The target is general transcription and DNA repair factor IIH subunit TFB5 from an unclassified Rotaria.

Target sequence: MVNVVKGSLIKCDPAVKQYLVYLDETLAFGEKFILHNLDEQHLFVQTSAVPMIKEKLQEQIDKISYDSAQTK

Starting minibinder sequence: DGVYLIELVIQPDGTFLMVVRYENGRPVLRGRAYPDYRNNSFRFRYVRLPGVSLRERRRVARIFERALAVLLRALAQ

Predicted complex (target, then binder):
Amino acid sequence: MVNVVKGSLIKCDPAVKQYLVYLDETLAFGEKFILHNLDEQHLFVQTSAVPMIKEKLQEQIDKISYDSAQTK
Amino acid sequence: DGVYLIELVIQPDGTFLMVVRYENGRPVLRGRAYPDYRNNSFRFRYVRLPGVSLRERRRVARIFERALAVLLRALAQ
């Protein structure tokens, strides 16, 4: 137990990462979920937060994708 | 480029045993990270996994190695 570290690595662009940091700081999910801020495109997070993170990001992706889909 | 599951085991000598999995649980990287005090970094050595090509392993390793080195340094403190 003491020497085992588990979590999920998320790779995302810096704007998305900034958004996730905001969610963590505001406790949008009710608790801190970022375990380590690794670099501009990587976060190490609690694995239990991944579904909620994906839901929030999908909302943002849908807005961006909608704009792109209209141009095609 | 997505979400990967990571498990690390910290060894008393400062090395790490590591498993990286796709979100569905299928292993893609397994290996060890050794401290490289000369470069203040880590040296990675991977074990061959059934069903994972060298190309697939290299692709995923390129995504992670810098970020893993940062994580391992943080955990080593």
């Amino acid at each position: 137990m003491v020497n085992v570290v588990k979590g999920s690595l998320i790779k995302c662009d810096p704007a998305v990462k900034q958004y996730l940091v905001y969610l963590d700081e505001t406790l949008a999910f009710g608790e801190k979920f970022i375990l380590h801020n690794l670099d501009e495109q990587h976060l190490f997070v609690q694995t239990s937060a991944v579904p909620m993170i994906k839901e929030k990001l999908q909302e943002q992706i849908d807005k961006i994708s909608y704009d792109s889909a209209q141009t095609k | 480029d997505g979400v990967y599951l990571i498990e690390l085991v910290i060894q008393p000598d400062g090395t790490f045993l590591m498993v990286v999995r796709y979100e569905n649980g299928r292993p893609v990287l397994r290996g060890r990270a050794y401290p490289d005090y000369r470069n203040n970094s880590f040296r990675f050595r991977y074990v061959r996994l059934p069903g994972v090509s060298l190309r697939e392993r290299r692709r995923v390793a390129r995504i992670f190695e810098r970020a893993l080195a940062v994580l391992l340094r943080a955990l080593a403190q």

All structures and changes in binding described here are computed predictions, unconfirmed by measurement.

Round 1 makes the substitutions G2A/I10M in the binder's first strand. G2 and I10 form backbone hydrogen bonds with target K11 and N3 respectively, and I10 also rests against N3. As for this pair, the binder is predicted to bind about as well as before, so the start remains the running best. Both hydrogen bonds survive, as suits bonds that use no side-chain atoms. M10 loses the packing on target N3 while binder V9 gains contact with target V4, perhaps an even trade.

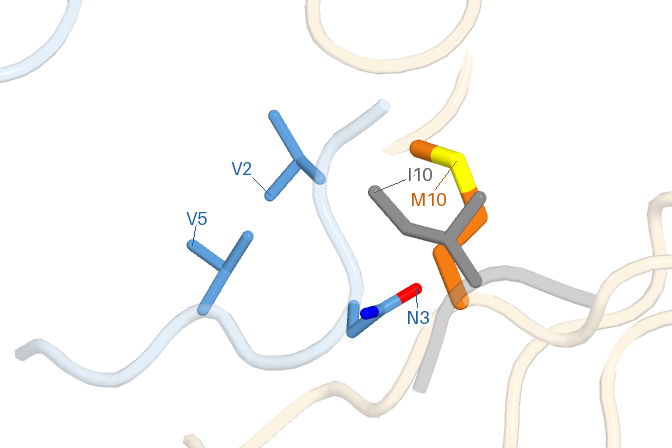
I10M beside target V2, N3 and V5, with the old side chain gray, the new one orange and target residues blue. In every panel, a dashed line is a polar contact in that particular model; the discussion ignores those that don't recur across predictions.

Round 2 tries L8H/F64I. Binder L8 pairs its backbone with target V5, and F64, in the binder's helix, touches target L9. The prediction is a regression from the running best. The variant cannot be placed reliably on the target. A polar histidine may sit poorly near nonpolar target V5, but the two substitutions are not tested separately.

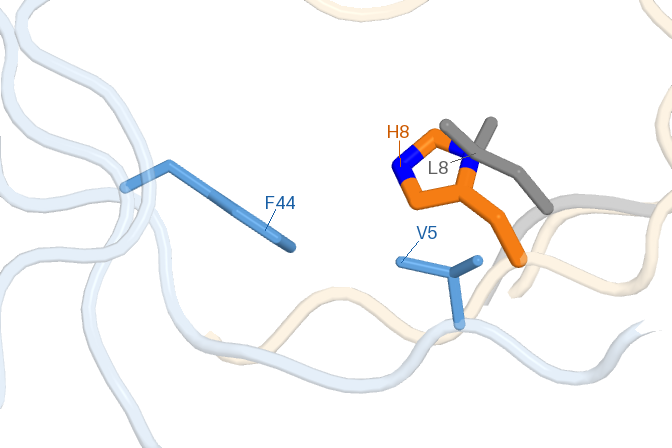
L8H with target V5 and F44.

Round 3 tests F64V, replacing the aromatic ring that lies against target L9. With this variant, the modelled binder holds the target far more tightly, and it becomes the running best. V64 still touches target L9, and binder A67 now reaches it too. The smaller side chain probably lets the helix settle closer to the target's sheet while keeping the contact nonpolar.

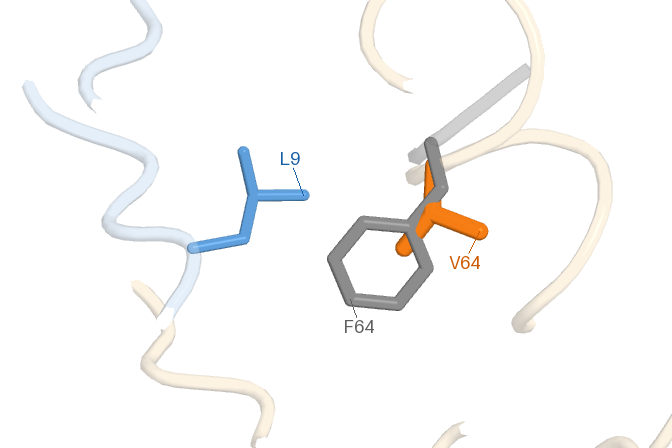
F64V next to target L9.

Round 4 introduces V3K in the binder's first strand, where valine contacts V50 in a target helix. As for V3K, the binder ends up binding far worse in the prediction, and valine stays. No dependable bound arrangement emerges. The likely difficulty is that a charged lysine must give up surrounding water to sit on a nonpolar surface that offers little in return.

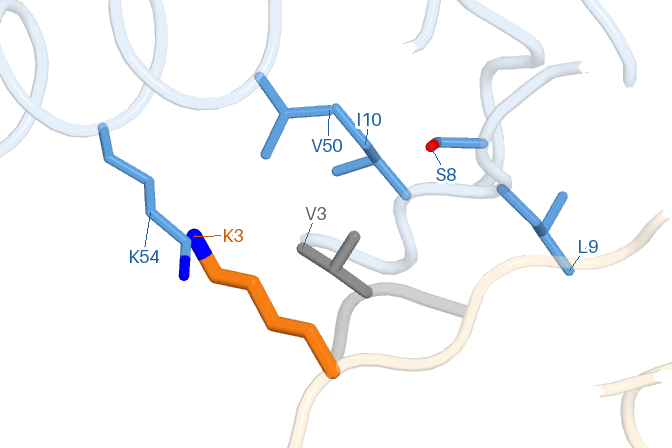
V3K, laid onto the earlier design's pose, with target S8, L9, I10, V50 and K54.

Round 5 combines I6M/L8K. Binder I6 pairs its backbone with target G7 and packs against target L9 and F44, while binder L8 pairs with target V5. The computed result is a large regression from the running best. The binder's placement becomes uncertain, so no new contacts can be assigned. Losing isoleucine's branched shape, adding a charge beside nonpolar residues, or both could unsettle the paired strands.

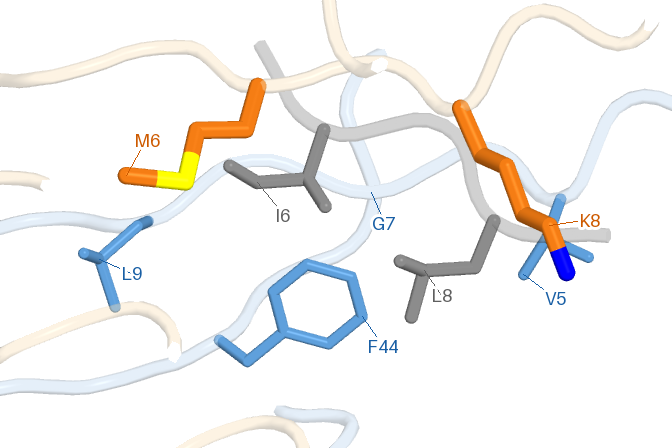
I6M/L8K with target V5, G7, L9 and F44.

Round 6 tries I6K/I10L, changing the binder isoleucine that lies on target L9 and F44 and the one that lies on target N3. Once these are in place, the binder is expected to bind far more loosely, and neither is kept. Again there is no trustworthy model of the complex. Lysine on a hydrophobic patch is a likelier cause than the conservative change to leucine, though this round cannot separate them.

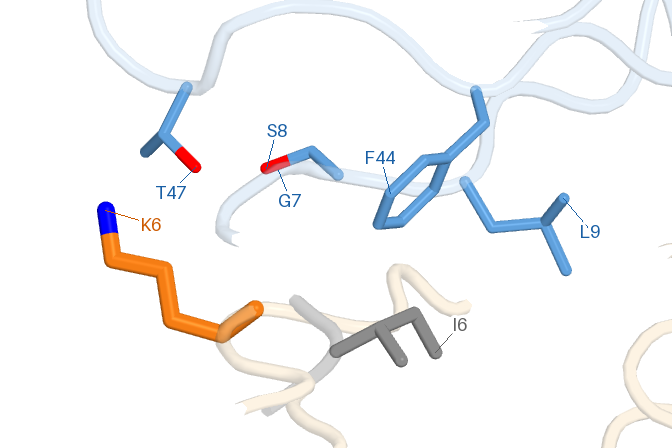
I6K among target G7, S8, L9, F44 and T47.

Round 7 makes D1M at the binder's N-terminus. The aspartate touches target K11 and C12 and lies near the like charge of target D13. As for D1M, predicted binding ends up far better, and it joins F64V in the running best. The methionine lies against I10 in a target strand and I53, K54 and L57 in a target helix. It plausibly helps twice, by removing a charge repulsion and by fitting a flexible nonpolar chain between sheet and helix.

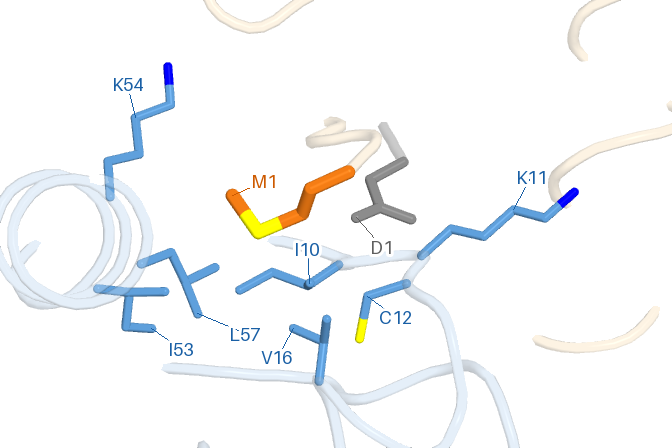
D1M with target I10, K11, C12, V16, I53, K54 and L57.

Round 8 tests V9T at a binder strand position that only grazes target N3 and V4. The prediction shows essentially no change from the running best, which keeps valine. Threonine makes equally slight contact, so its hydroxyl probably matters little. A salt bridge appears elsewhere, between binder R66 and target D39, without evident benefit.

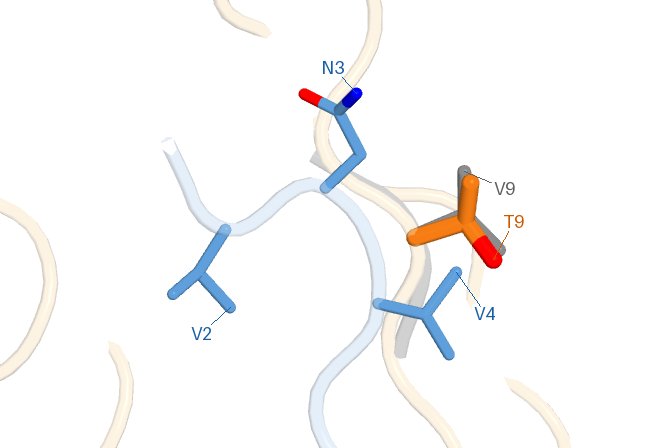
V9T near target V2, N3 and V4.

Round 9 introduces A67S in the binder's helix, where alanine sits against target L9 and H42. With serine there, the binder is predicted to bind far more loosely, and the variant is dropped. Its position on the target cannot be assigned with confidence. Serine adds only a hydroxyl, but in a close, largely nonpolar contact that group may be buried without a hydrogen-bond partner.

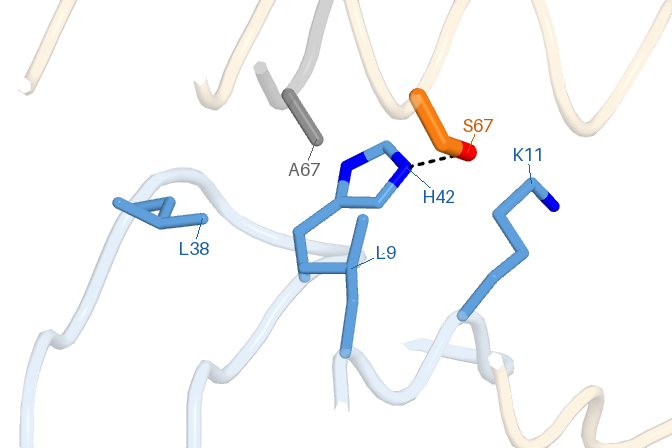
A67S with target L9, K11, L38 and H42.

Round 10 pairs L5Y/L71H. L5, in the binder's strand, brushes target G7, S8 and T47, while L71, in its helix, packs against target H36, L38 and F44. As for this pair, the modelled binder ends up binding worse, and both leucines stay. Y5 reaches target T47 and V50. H71 hydrogen-bonds to target H36 and keeps F44 but loses L38. Target L9 also exchanges binder I6, V64 and A67 for Y4 and I63, suggesting that the new contacts do not repay a disturbed hydrophobic core.

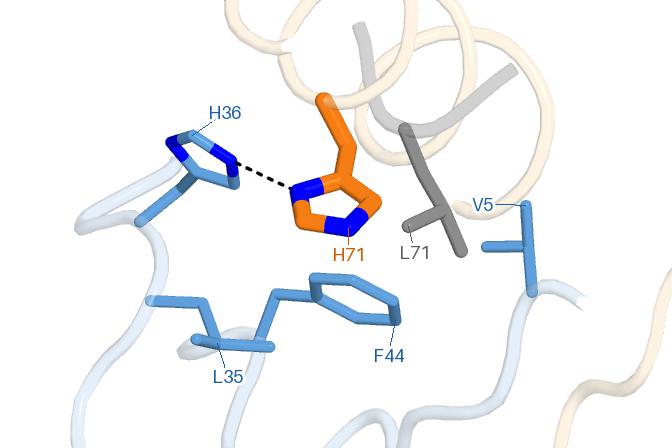
L71H with target V5, L35, H36 and F44, the old binder laid onto the new pose.

Round 11 makes L71W alone, again replacing the leucine that meets target H36, L38 and F44. The prediction is a large regression from the running best. Tryptophan touches target V5, H36 and F44 and hydrogen-bonds to H36, but like histidine it misses L38. Binder M1 also loses target I53, and binder V64 loses target L9. A flat, rigid ring seems to fit here less well than a branched aliphatic chain, even when it adds a hydrogen bond.

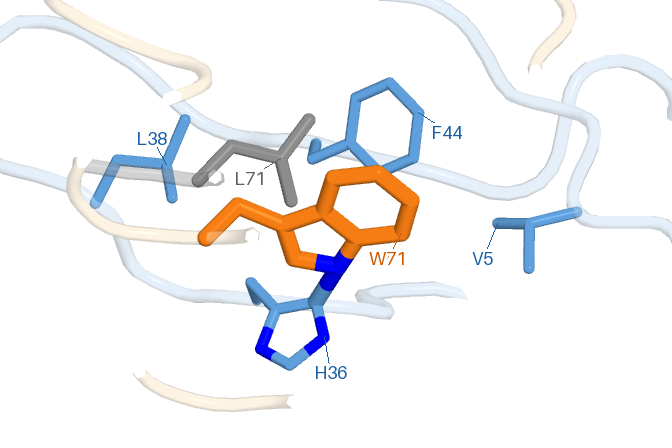
L71W with target V5, H36, L38 and F44.

Round 12 tries L5T/E23N. Binder L5 lightly touches target G7, S8 and T47, and E23, in a binder loop, forms a salt bridge with target K54. Once both are changed, the binder is expected to bind more loosely, so the running best stands. T5 remains marginal, while N23 only skims target V50 and K54. Binder M1 loses target I53, and binder L71 loses target L38. The missing charge pair is a reasonable explanation, although T5 may contribute.

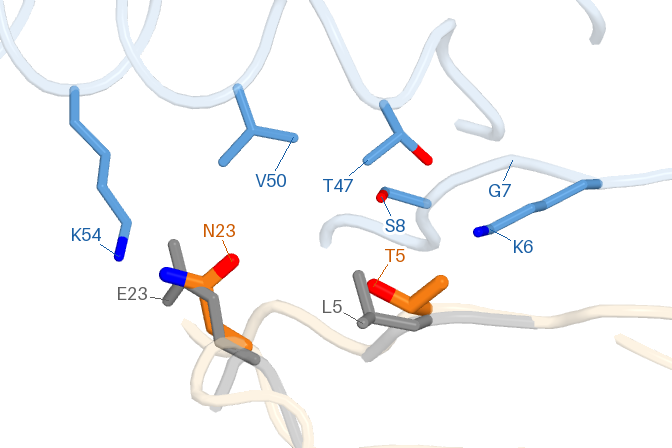
L5T/E23N with target K6, G7, S8, T47, V50 and K54.

Round 13 combines G2L/A67P. Binder G2 has a backbone hydrogen bond with target K11, and binder A67 contacts target L9 and H42. As for G2L/A67P, the binder is predicted to bind better, and both are carried forward with D1M/F64V. L2 keeps the hydrogen bond and adds packing on target K11, presumably along the hydrocarbon part of the lysine. P67 retains alanine's partners. Proline often strains a helix, but its compact nonpolar ring appears to be accommodated here. Either substitution, or both, could account for the gain.

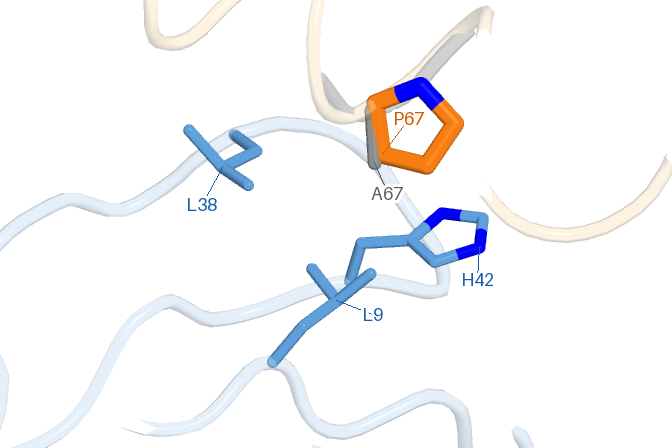
A67P with target L9, L38 and H42.

Round 14 tests V70M, where the binder's helix meets target L38. The computed outcome is no real change from the running best, and valine is retained. Methionine keeps that contact and extends to target D39. The position probably has room for a longer chain, but touching a charged residue buries little extra nonpolar surface.

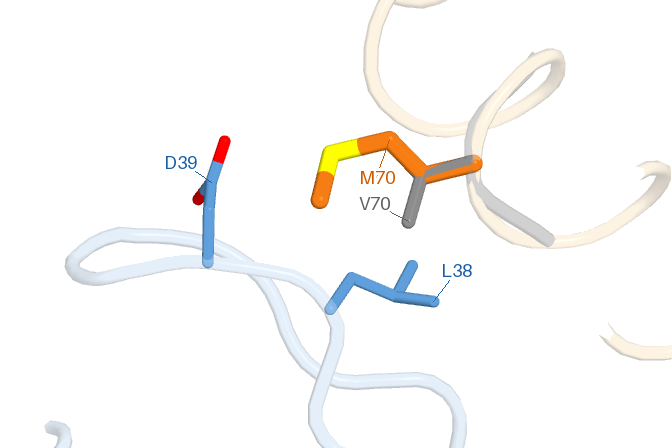
V70M beside target L38 and D39.

Round 15 introduces I10R/A69R. Binder I10 packs and pairs its backbone with target N3, while A69 in the binder's helix has no consistent target contact. With both arginines, the modelled binder binds about as before, and they are not carried forward. R10 keeps both interactions with target N3, touches target M1 and hydrogen-bonds to the backbone of target V2. Binder V9 gains target V4, and R69 still has no steady partner. The added contacts bring no clear gain, perhaps because water competes for them at the target's N-terminus.

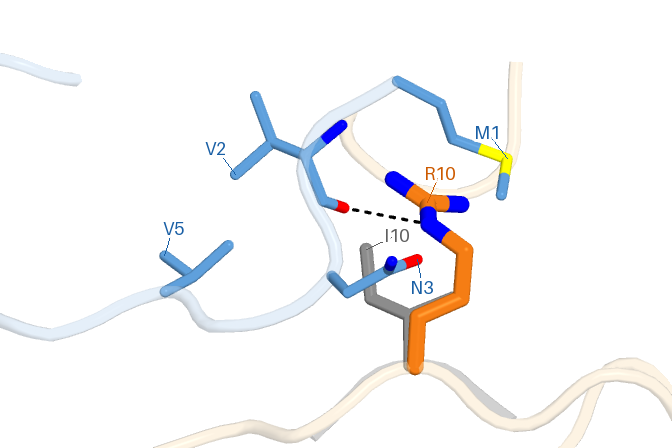
I10R with target M1, V2, N3 and V5.

Round 16 makes V3W/P67Y. Binder V3 rests on target V50, and binder P67 on target L9 and H42. As for these two, predicted binding ends up far worse, and they are set aside. W3 adds target I10, while Y67 spreads over target L9, L38, D39 and H42, hydrogen-bonding to the last two. Binder M1, however, loses target I53 and K54. One or both large rings may gain local contacts at the cost of the fit elsewhere.

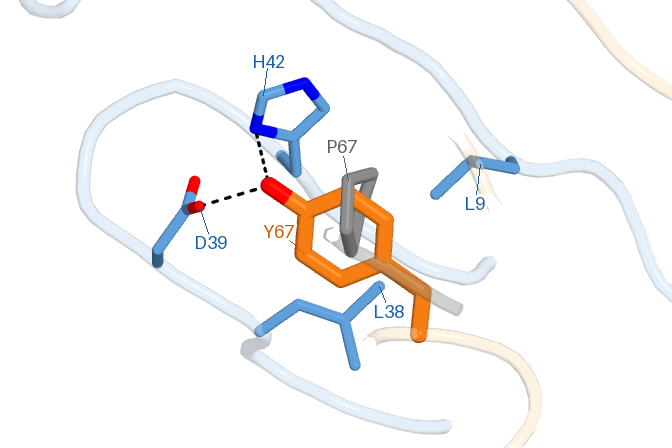
P67Y with target L9, L38, D39 and H42.

Round 17 tries L2W/P67L. Binder L2 packs and hydrogen-bonds with target K11, and binder P67 contacts target L9 and H42. The prediction is a large step down from the running best. W2 keeps only the backbone bond. L67 moves onto target H36, L38 and F44, while binder L71 loses the last two and binder V64 loses target L9. This looks like a helix shifting to make room for leucine, though the tryptophan may share the responsibility.

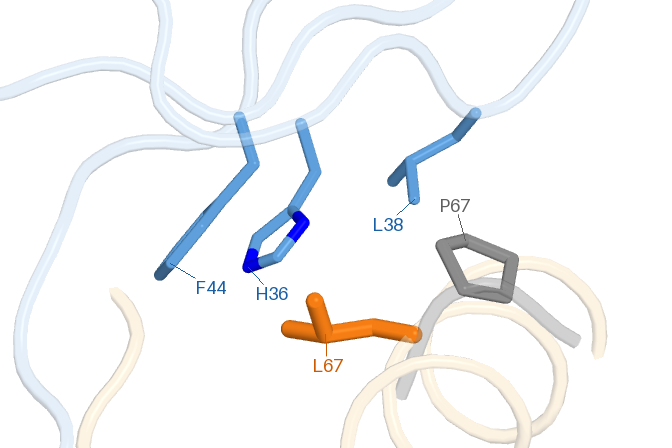
P67L with target H36, L38 and F44, the old binder laid onto the new pose.

Round 18 tests E7N/P67L, changing the binder's strand glutamate that lies on target K6 and the proline that meets target L9 and H42. With this variant, the binder is expected to bind far more loosely, and the running best is unchanged. N7 still touches target K6. L67 again occupies target H36, L38 and F44, while binder V64 loses target L9 and binder V70 and L71 lose target L38. The same rearrangement alongside two different substitutions points to P67L, although it is never tested alone.

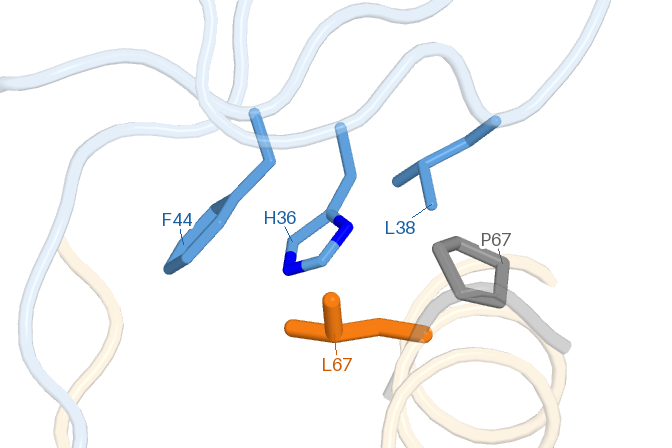
P67L in the E7N/P67L variant with target H36, L38 and F44, the old binder laid onto the new pose.

The best design overall comes from round 13 and carries D1M/G2L/F64V/A67P. It is predicted to bind far better than the start, and its interface is modelled with confidence.

Final sequence: MLVYLIELVIQPDGTFLMVVRYENGRPVLRGRAYPDYRNNSFRFRYVRLPGVSLRERRRVARIVERPLAVLLRALAQ

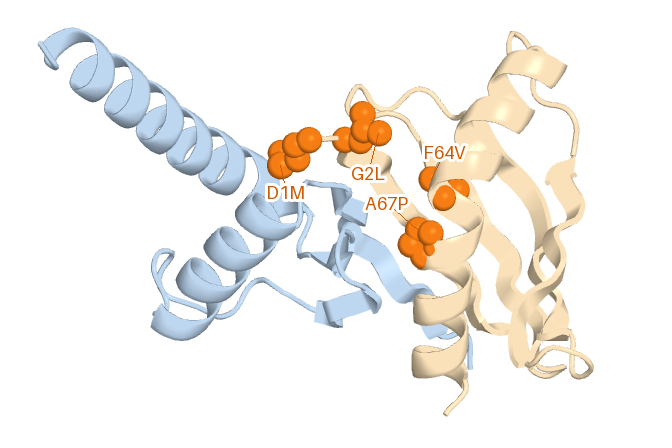
The whole final complex, with the target pale blue, the binder pale orange and side chains that differ from the start as orange spheres.

Against this target, the predictions favor a binder that pairs a strand with the target's sheet and lays a helix closely over the sheet's face. Binder positions 2, 4, 6, 8 and 10 make backbone hydrogen bonds with target K11, L9, G7, V5 and N3 respectively. Nonpolar side chains are favored along this stretch: methionine at 1 for target I10, I53, K54 and L57, valine at 3 for target V50, isoleucine at 6 for target L9 and F44, and leucine at 8. Leucine at 2 against target K11 and an acidic residue at 23 opposite target K54 also look useful, though the evidence for positions 2, 6, 8 and 23 comes only from paired substitutions.

On the binder's helix, the predictions favor compact nonpolar residues: valine at 64 over target L9, proline or alanine at 67 against target L9 and H42, and leucine at 71 on target H36, L38 and F44. Binder V70 and L75 complete this face on target L38 and V5. Binder positions 9, 10, 69 and 70 accept some variation with little predicted effect. The things to avoid are aspartate at 1, charge at the nonpolar strand positions 3, 6 and 8, aromatic rings at 64 or 71, and a polar or bulky residue at 67. An extra hydrogen bond is unlikely to pay if it disturbs the close packing around target L9 and L38.